The target is a DNA topoisomerase (ATP-hydrolyzing) from Cytophagales.

Target sequence, possibly a single domain: MDFEKLDVELSKIVQLRIKLSEITYADPNYDDIEEELHDLEDDLNEEFGDELEGKLEDIYATLVSDNDVLLPSAYLANKYVPMLPDARGVITYDVQGREGVPIESEQFDGQDVRIVLVPNPTRFVMVINGKSLKDLWRSR

Starting nanobody (VHH) binder, numbered sequentially along the chain: EVQLVESGGGLVQAGESLRLSCAASGSLKYMFLMGWYRQPPGKQREGVAAIYNDRNAAYAESVKGRFAISKANAKNTVYLQMNSLRPEDTAVYYCKVLDFVVNYWGQGTQVTVSS

Folding the sequences together gives this model.
């Protein structure tokens, strides 16, 4: 899997999600941005879907979860918080609140556990009760 | 292609203020980030402050509370207000713009803070 390309494509998706969250349907560019975002998410699922779903299958097995694996775009957050870029200009993102796909696991019985897809590096992050972020898989 | 023009550097005494400017021009698709980096003498370049779109600002811990980043959208210009300057703030300051996935860098402006 081309991880450099994956990071670039996911970063485009996140930038457009942030942009759409800052504008309304009254913005003349809303429909064009939304269409571009949906095309990028579809391309993510088509090009990287099989391998990312394999990673999610491994994650669900490790967490002893019977939940079905979804398409990678389902794990995108609505609220990404961009951080100060690093020395090379790479932007990392924090995820706040109850974002991502909920899962059920006996290891975390009684808790709200979710998985979120986060760029730079592309990774699946576990969110417990809206807190306690832990990387479950990293592209790098 | 995007062009960046930086200004506002100079020599000041510790405790004084400076304001840096960076104006972006050219063919822009989607300007996601405008920000500032600095390279202190003999050290690696480090991030100072960034503003995402029009609202979200992020700062290095060493400058929080002293520096403020702002943007004038009509001019595609970002400002860095640097207050309570310290000798440790001495560096070449670089403007950076991320236009969608393309990074652009300014030529740098020298800031020198004497004790």
């Amino acid at each position: 899997m081309d991880f450099e390309k994956l990071d670039v494509e996911l970063s485009k998706i996140v930038q457009l999600r942030i942009k759409l969250s800052e504008i309304t349907y009254a913005d003349p560019n809303y429909d064009d941005i939304e269409e571009e975002l949906h095309d990028l998410e579809d391309d993510l699922n088509e090009e990287f879907g099989d391998e990312l779903e394999g990673k999610l299958e491994d994650i669900y097995a490790t967490l002893v979860s019977d939940n079905d694996v979804l398409l990678p775009s389902a794990y995108l957050a609505n609220k990404y918080v961009p951080m100060l870029p690093d020395a090379r200009g790479v932007i990392t993102y924090d995820v706040q609140g109850r974002e991502g796909v909920p899962i059920e696991s006996e290891q975390f019985d009684g808790q709200d556990v979710r998985i979120v897809l986060v760029p730079n590096p592309t990774r699946f992050v576990m969110v417990i009760n809206g807190k306690s972020l832990k990387d479950l898989w990293r592209s790098r | 292609e995007v062009q960046l023009v930086e200004s506002g550097g100079g020599l000041v005494q510790a405790g004084e203020s400076l304001r840096l400017s960076c104006a972006a021009s050219g063919s822009l698709k989607y300007m996601f980030l405008m920000g500032w980096y600095r390279q202190p003498p003999g050290k690696q370049r480090e991030g100072v402050a960034a503003i995402y779109n029009d609202r979200n600002a992020a700062y290095a811990e060493s400058v929080k509370g002293r520096f403020a980043i702002s943007k004038a959208n009509a001019k595609n210009t970002v400002y860095l207000q640097m207050n309570s300057l310290r000798p440790e703030d001495t560096a070449v300051y670089y403007c950076k713009v991320l236009d969608f996935v393309v990074n652009y860098w300014g030529q740098g402006t020298q800031v020198t803070v004497s004790s």

All structures and outcomes here are model predictions, so experiments might show different effects on binding.

## Variant 1: V101G

V101G removed the side chain of the binder's Val101, in CDR3, which rested against target Lys12. The variant was dropped, as it was predicted to bind far worse.

It could not be placed on the target with confidence. Glycine probably cost the packing against the lysine's hydrocarbon stem, and may also have loosened the loop.

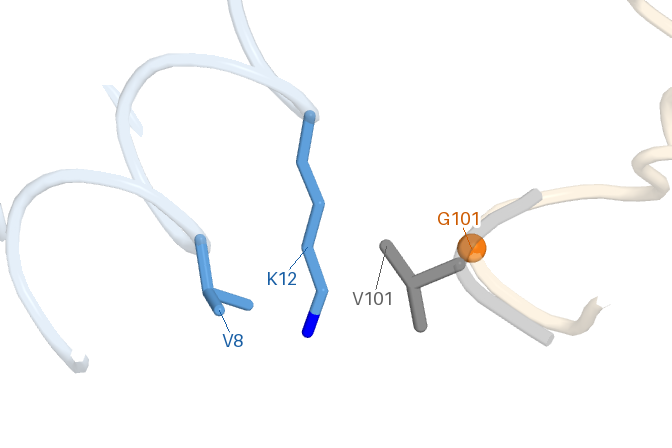
V101G near target Val8 and Lys12, with the old side chain gray, the new one orange and target residues blue. Here and below, any dashes link polar atoms that lie close in one sampled model; the text counts only contacts that most of the models share.

## Variant 2: N56H

N56H replaced a CDR2 asparagine that only grazed target Glu22. Relative to the parent sequence, the best design so far, the change was predicted to benefit binding, and it was carried forward.

His56 lay against target Pro82 and hydrogen-bonded to its backbone, while binder Arg55 gained a hydrogen bond to the backbone of target Glu22. Histidine probably suited this loop because its ring offers both a flat packing face and polar nitrogens.

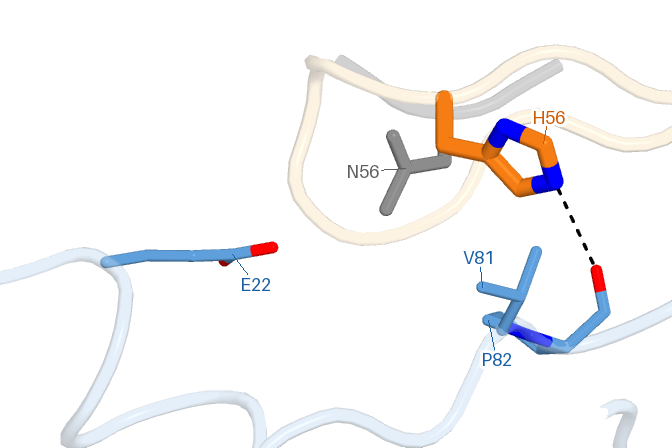
N56H with target Glu22, Val81 and Pro82.

## Variant 3: N53G, A57I, F100L, V101G

In CDR2, Asn53 hydrogen-bonded to target Glu22 and Ala57 had no lasting contact. In CDR3, Phe100 and Val101 leaned on target Lys12, with Phe100 also reaching Leu16 and Gln15. In our computational screen, these changes were predicted to weaken binding greatly, and were discarded.

Gly53 lost the hydrogen bond, Leu100 still packed, and the backbone bond to target Gln15 shifted from binder position 100 to 101. Smaller side chains plausibly filled the interface less well, though the individual effects could not be separated.

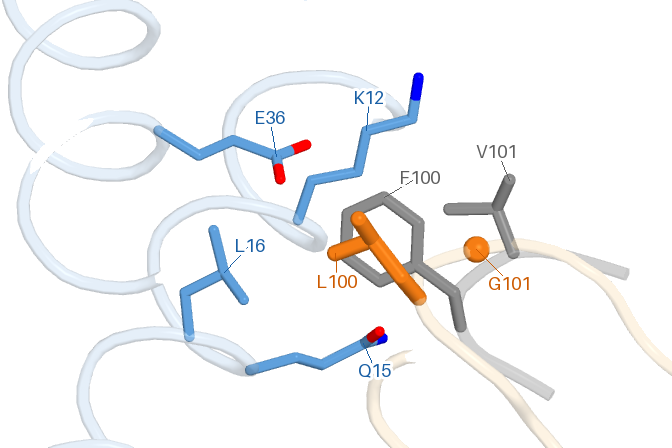
F100L and V101G with target Lys12, Gln15 and Leu16.

## Variant 4: F32L

F32L altered a CDR1 residue nestled among target Gln15, Ile18, Pro82 and Ile91. The variant was rejected, with much poorer predicted binding.

Leu32 still met the target helix at Gln15 and Ile18 but no longer reached loop residues Pro82 and Ile91. Binder Lys29 also lost its salt bridge to target Glu36. Hydrophobicity alone seemed insufficient here: spanning helix and loop probably took the broad aromatic ring.

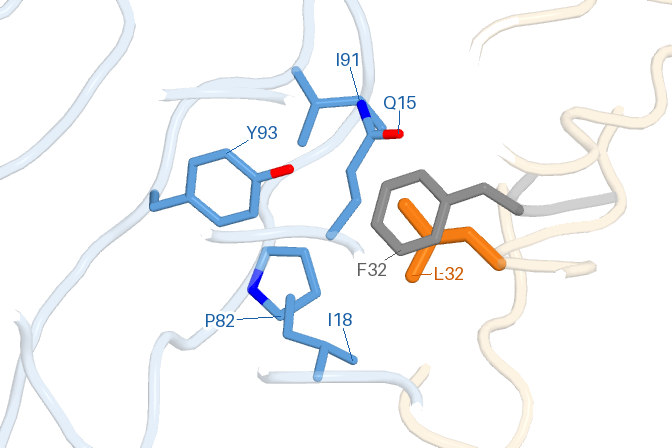
F32L with target Gln15, Ile18, Pro82 and Ile91.

## Variant 5: A50I

A50I enlarged a CDR2 alanine that touched target Pro85. Compared with the parent sequence, it was expected to harm binding and was not kept.

Ile50 additionally reached target Leu84, but binder Phe32 lost target Ile91, binder Leu33 lost Pro85, and framework Tyr37 lost its hydrogen bond to the target's Asp86 backbone. The branched side chain may have wedged the target loop away from its other partners.

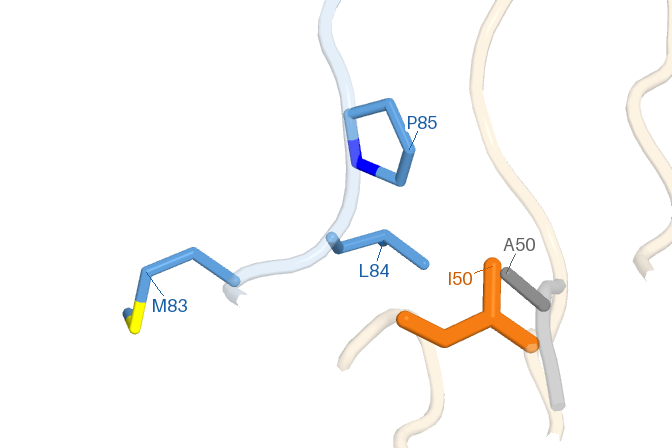
A50I with target Met83, Leu84 and Pro85.

## Variant 6: Y30D

Y30D put an acid in place of a CDR1 tyrosine that lay against target Leu16. Our screen predicted much weaker binding, so the parent sequence stayed.

Asp30 merely brushed target Lys19, and the salt bridge from binder Lys29 to target Glu36 disappeared. Aspartate was probably too short and polar to replace the ring's packing, even with a positive charge nearby.

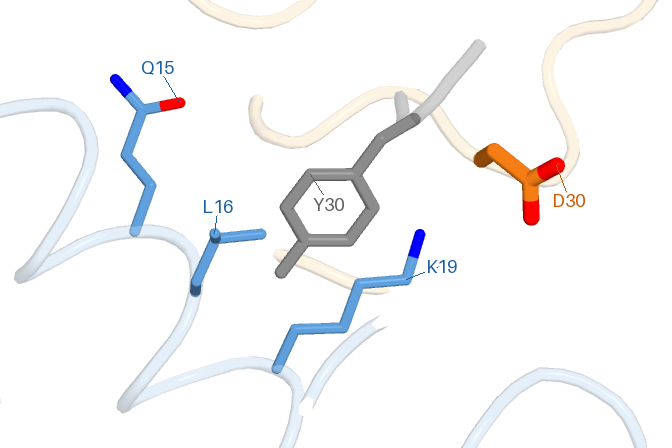
Y30D with target Gln15, Leu16 and Lys19.

## Variant 7: L33R, Y52I, R55K, F100Y

Leu33 in CDR1 and Tyr52 in CDR2 sat on the target loop around Ile91, with Tyr52 hydrogen-bonded to its Met83 backbone. Binder Arg55 engaged target Glu22, and Phe100 covered target Lys12 and Leu16. This variant was dropped for far worse predicted binding.

No reliable complex emerged, so contacts could not explain the result. Putting a charge against a nonpolar patch and removing the Tyr52 ring were both plausible causes.

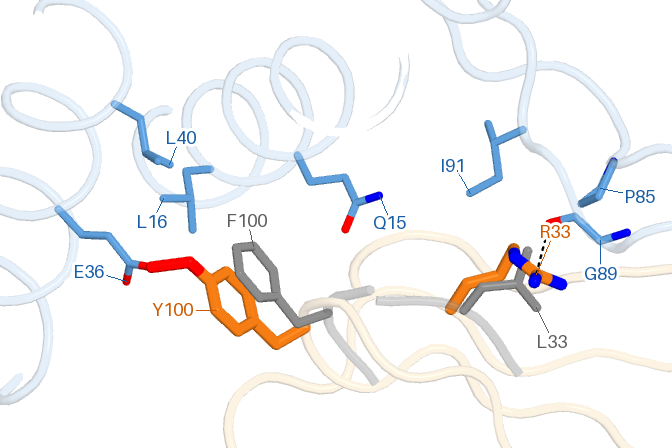
F100Y and L33R with target Gln15, Leu16, Pro85 and Ile91.

## Variant 8: H56Y, Y59L, K96A, F100Q

In CDR2, His56 held target Pro82 and Tyr59 skimmed Leu84. In CDR3, Lys96 hydrogen-bonded to the target's Gly89 backbone and Phe100 covered Lys12 and Leu16. Relative to the parent sequence, the set was predicted to be highly detrimental and was left behind.

Tyr56 packed without histidine's hydrogen bond, Leu59 stayed peripheral, Ala96 lost contact, and Gln100 kept just its backbone bond to target Gln15. Polar and nonpolar losses probably added up.

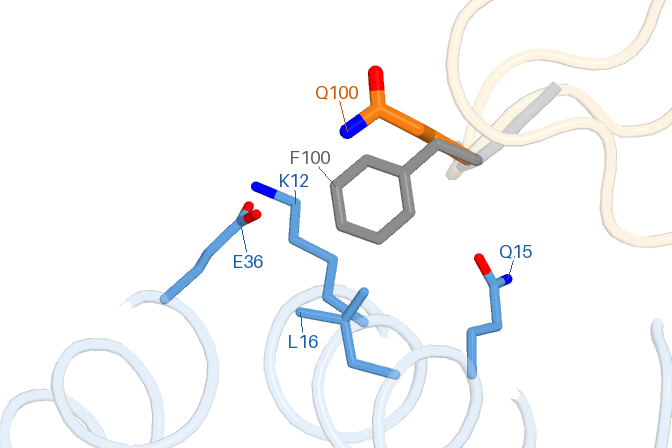
F100Q with target Lys12, Gln15 and Leu16.

## Variant 9: R55K, H56N, L98E, F100L

Binder Arg55 and His56 bonded to the target backbone at Glu22 and Pro82, respectively. In CDR3, Leu98 grazed target Gln15 and Ile91, while Phe100 met Lys12 and Leu16. The screen predicted that these changes would sharply weaken binding, and none was retained.

Lys55 and Asn56 both disengaged, Glu98 found no charged partner, and Leu100 still packed. Reversing the earlier gain at position 56 probably contributed, but its share was not isolated.

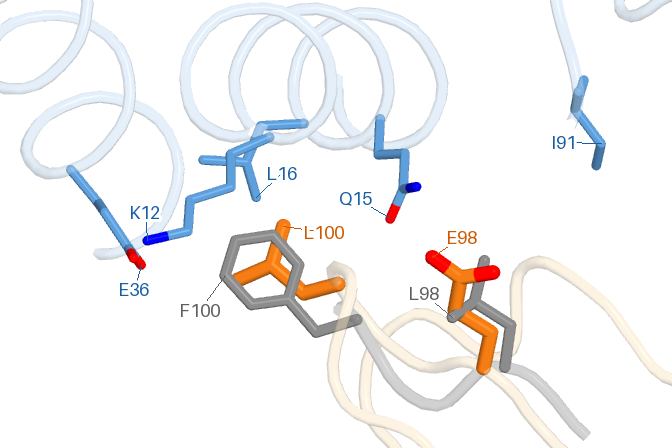
F100L and L98E with target Lys12, Gln15, Leu16 and Ile91.

## Variant 10: Y30E, F32V, K96H, F100Y

Binder Tyr30 and Phe100 shared target Leu16, Phe32 bridged the target's helix and loop, and Lys96 reached target Gly89. The variant was discarded, since modelled binding was far worse.

Glu30 formed a salt bridge with target Lys19, but Val32 retained only target Gln15, His96 scarcely reached Gly89, and Tyr100 lost Leu16. The new charge pair apparently could not repay the lost packing and hydrogen bonding.

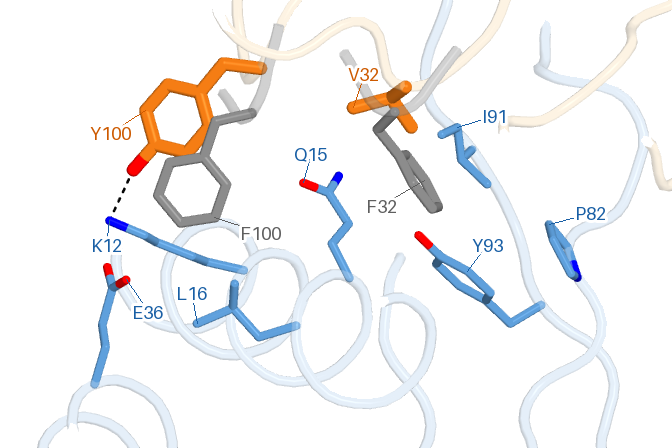
F32V and F100Y with target Lys12, Gln15, Leu16 and Ile91.

## Variant 11: Y30G, F32G, Y52E, Y59G

These changes all replaced binder aromatics: Tyr30 on target Leu16, Phe32 between helix and loop, Tyr52 on target Pro82, Met83 and Ile91, and Tyr59 near target Leu84. Against the parent sequence, they were expected to damage binding severely and were rejected.

The model found no trustworthy binding position. Stripping so much ring surface probably removed the core of the interface, and the glycines may have made the CDRs more flexible.

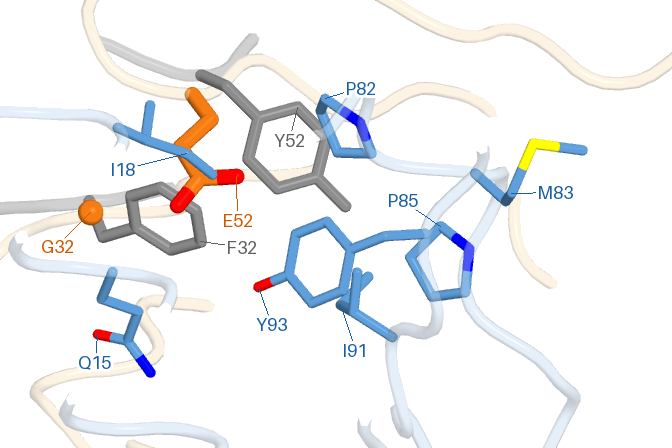
Y52E and F32G with target Ile18, Pro82, Met83 and Ile91.

## Variant 12: K96R

K96R changed the CDR3 lysine that hydrogen-bonded to the backbone of target Gly89. In our computational screen, it was predicted to strengthen binding, and it joined N56H in the parent sequence.

Arg96 kept that bond and also packed against Gly89, while binder Arg45 gained a hydrogen bond to the target's Ala87 backbone. Arginine's flat guanidinium group probably suited the exposed backbone at a glycine, adding surface while preserving the charge.

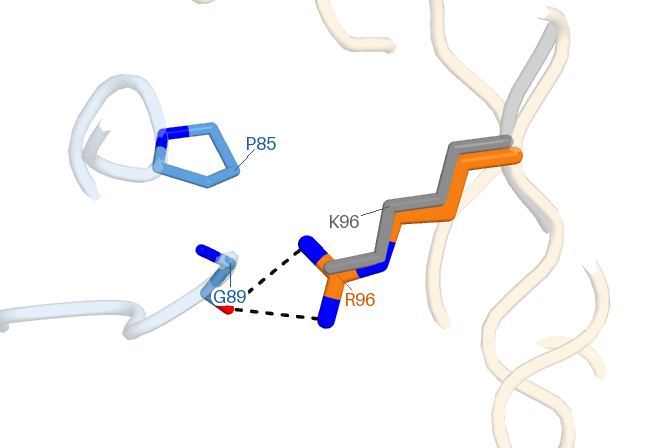
K96R with target Pro85 and Gly89.

## Variant 13: F100G

F100G removed the CDR3 ring covering target Lys12 and Leu16. The variant was predicted to bind worse and was dropped.

Gly100 preserved the backbone hydrogen bond to target Gln15, which needs no side chain, so lost packing was the likely cost. The penalty was milder than for the earlier combinations involving this position, suggesting that their other changes mattered too.

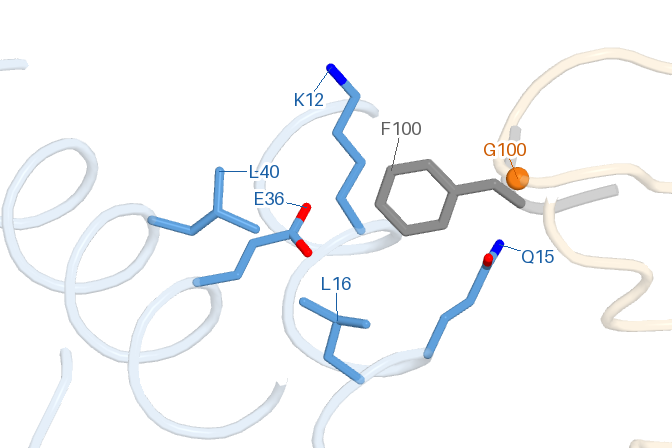
F100G with target Lys12, Gln15 and Leu16.

## Variant 14: Y30L, F32Q, N53R, F100Y

Binder Tyr30 now touched target Leu16 and Ile33 and hydrogen-bonded to Glu36. Binder Phe32 and Phe100 both contacted target Gln15 amid nonpolar packing, and Asn53 bonded to target Glu22. Relative to the parent sequence, the combination was predicted to be very harmful and was not adopted.

Its placement was too uncertain to interpret. Polar glutamine at position 32 was a reasonable suspect, given how poorly even leucine had fared there.

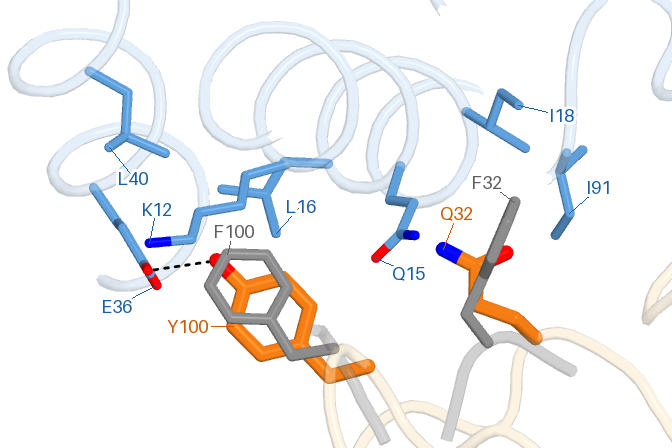
F100Y and F32Q with target Lys12, Leu16, Ile18 and Ile91.

## Variant 15: K29R

K29R replaced the CDR1 lysine that formed a salt bridge with target Glu36. The screen predicted essentially unchanged binding, so the lysine stayed.

Arg29 made the same bridge. Binder Tyr30 gained contacts with target Gln15 and Lys19, while binder Arg45 lost its bond to target Ala87. Either positive side chain seemed adequate here.

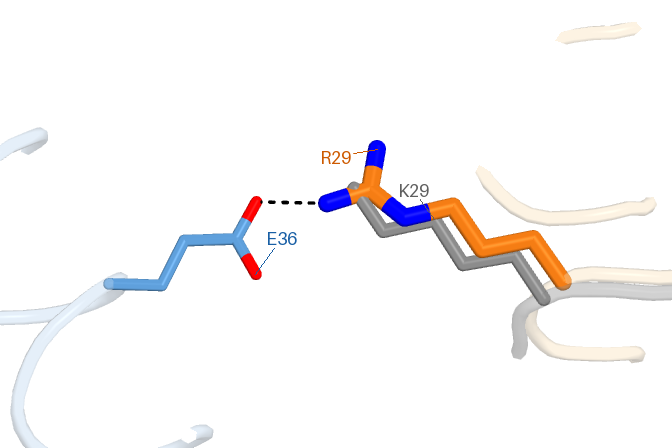
K29R with target Glu36.

## Variant 16: N53I, D54N, D99E, V101M

Binder Asn53 hydrogen-bonded to target Glu22 and Val101 rested on target Lys12, whereas Asp54 in CDR2 and Asp99 in CDR3 had no persistent contacts. This variant was a keeper, predicted to bind better, and became the parent sequence.

Ile53 packed against target Lys19 and Glu22, and Asn54 against target Ile18 and Glu22. Met101 stayed on target Lys12, and Glu99 remained unengaged. Binder Tyr30 traded target Leu16 for Lys19 and hydrogen bonds to Asp27 and Asn29.

Isoleucine may have suited the hydrocarbon stems of the charged helix residues, and neutralizing position 54 may have eased its approach to target Glu22. No change could be credited individually.

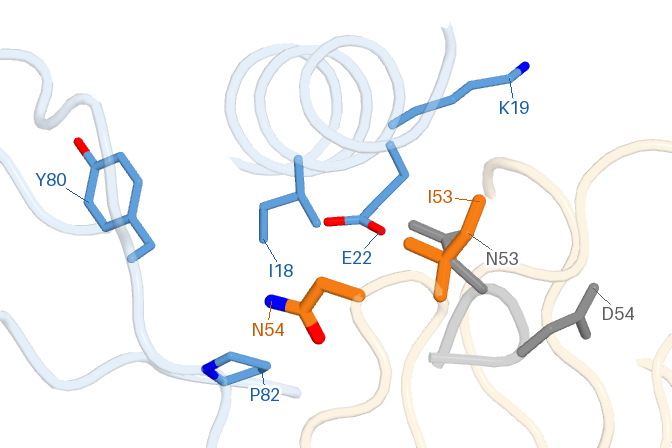
N53I and D54N with target Ile18, Lys19 and Glu22.

## Variant 17: A58L

A58L enlarged a CDR2 alanine lying against target Leu84. Relative to the parent sequence, it was predicted to be detrimental and was set aside.

Leu58 also reached target Met83, but binder Tyr52 lost its packing there, Asn54 lost target Ile18, and Tyr37 lost its bond to target Asp86. As at position 50, extra bulk appeared to displace existing contacts.

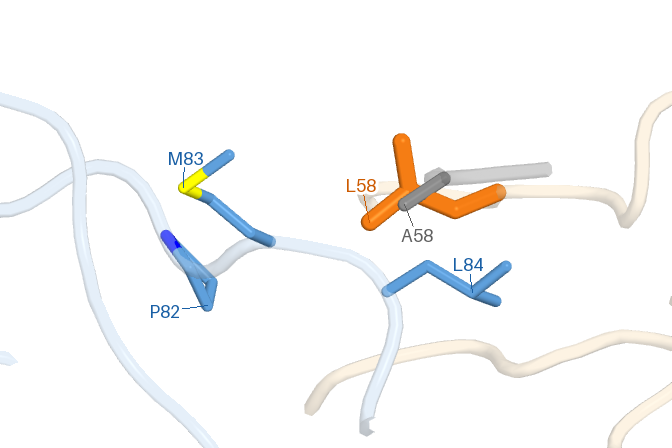
A58L with target Pro82, Met83 and Leu84.

## The resulting design

The best design carried N53I, D54N, N56H, K96R, D99E and V101M, and was predicted to bind far better than the starting nanobody.

Final sequence: EVQLVESGGGLVQAGESLRLSCAASGSLKYMFLMGWYRQPPGKQREGVAAIYINRHAAYAESVKGRFAISKANAKNTVYLQMNSLRPEDTAVYYCRVLEFMVNYWGQGTQVTVSS

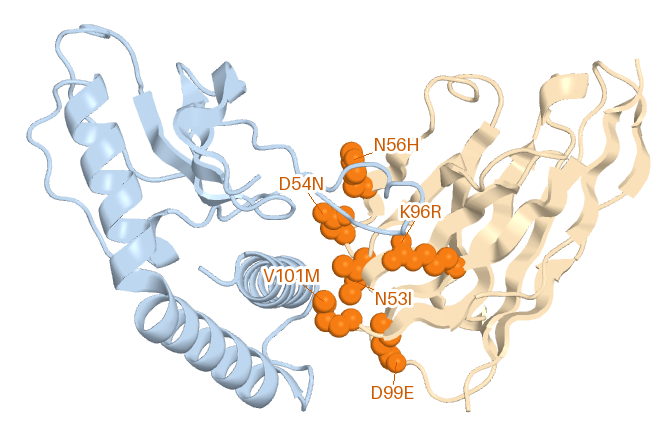
The whole final complex, with the target pale blue, the binder pale orange and side chains that differ from the start as orange spheres.

## What this target wants

The predictions favored aromatic packing, most clearly from binder Phe32 between the target's helix and loop, supported by Tyr30 and Phe100. Tyr52 and Leu33 lined the target loop, though neither was changed alone. Along that loop, the predictions preferred side chains that both packed and hydrogen-bonded to the backbone: histidine at binder position 56 and arginine at 96. Facing the helix, they favored a nonpolar side chain at 101 and, as part of a combination, isoleucine at 53 with neutral asparagine at 54. Lysine and arginine served about equally at 29.

The predictions argued against shrinking the interface rings, placing glycine at binder position 100 or 101, or trading Tyr30 for an acid. They also favored keeping Ala50 and Ala58 small, since bulkier replacements gained local contacts while losing others, including the hydrogen bond from binder Tyr37 to target Asp86.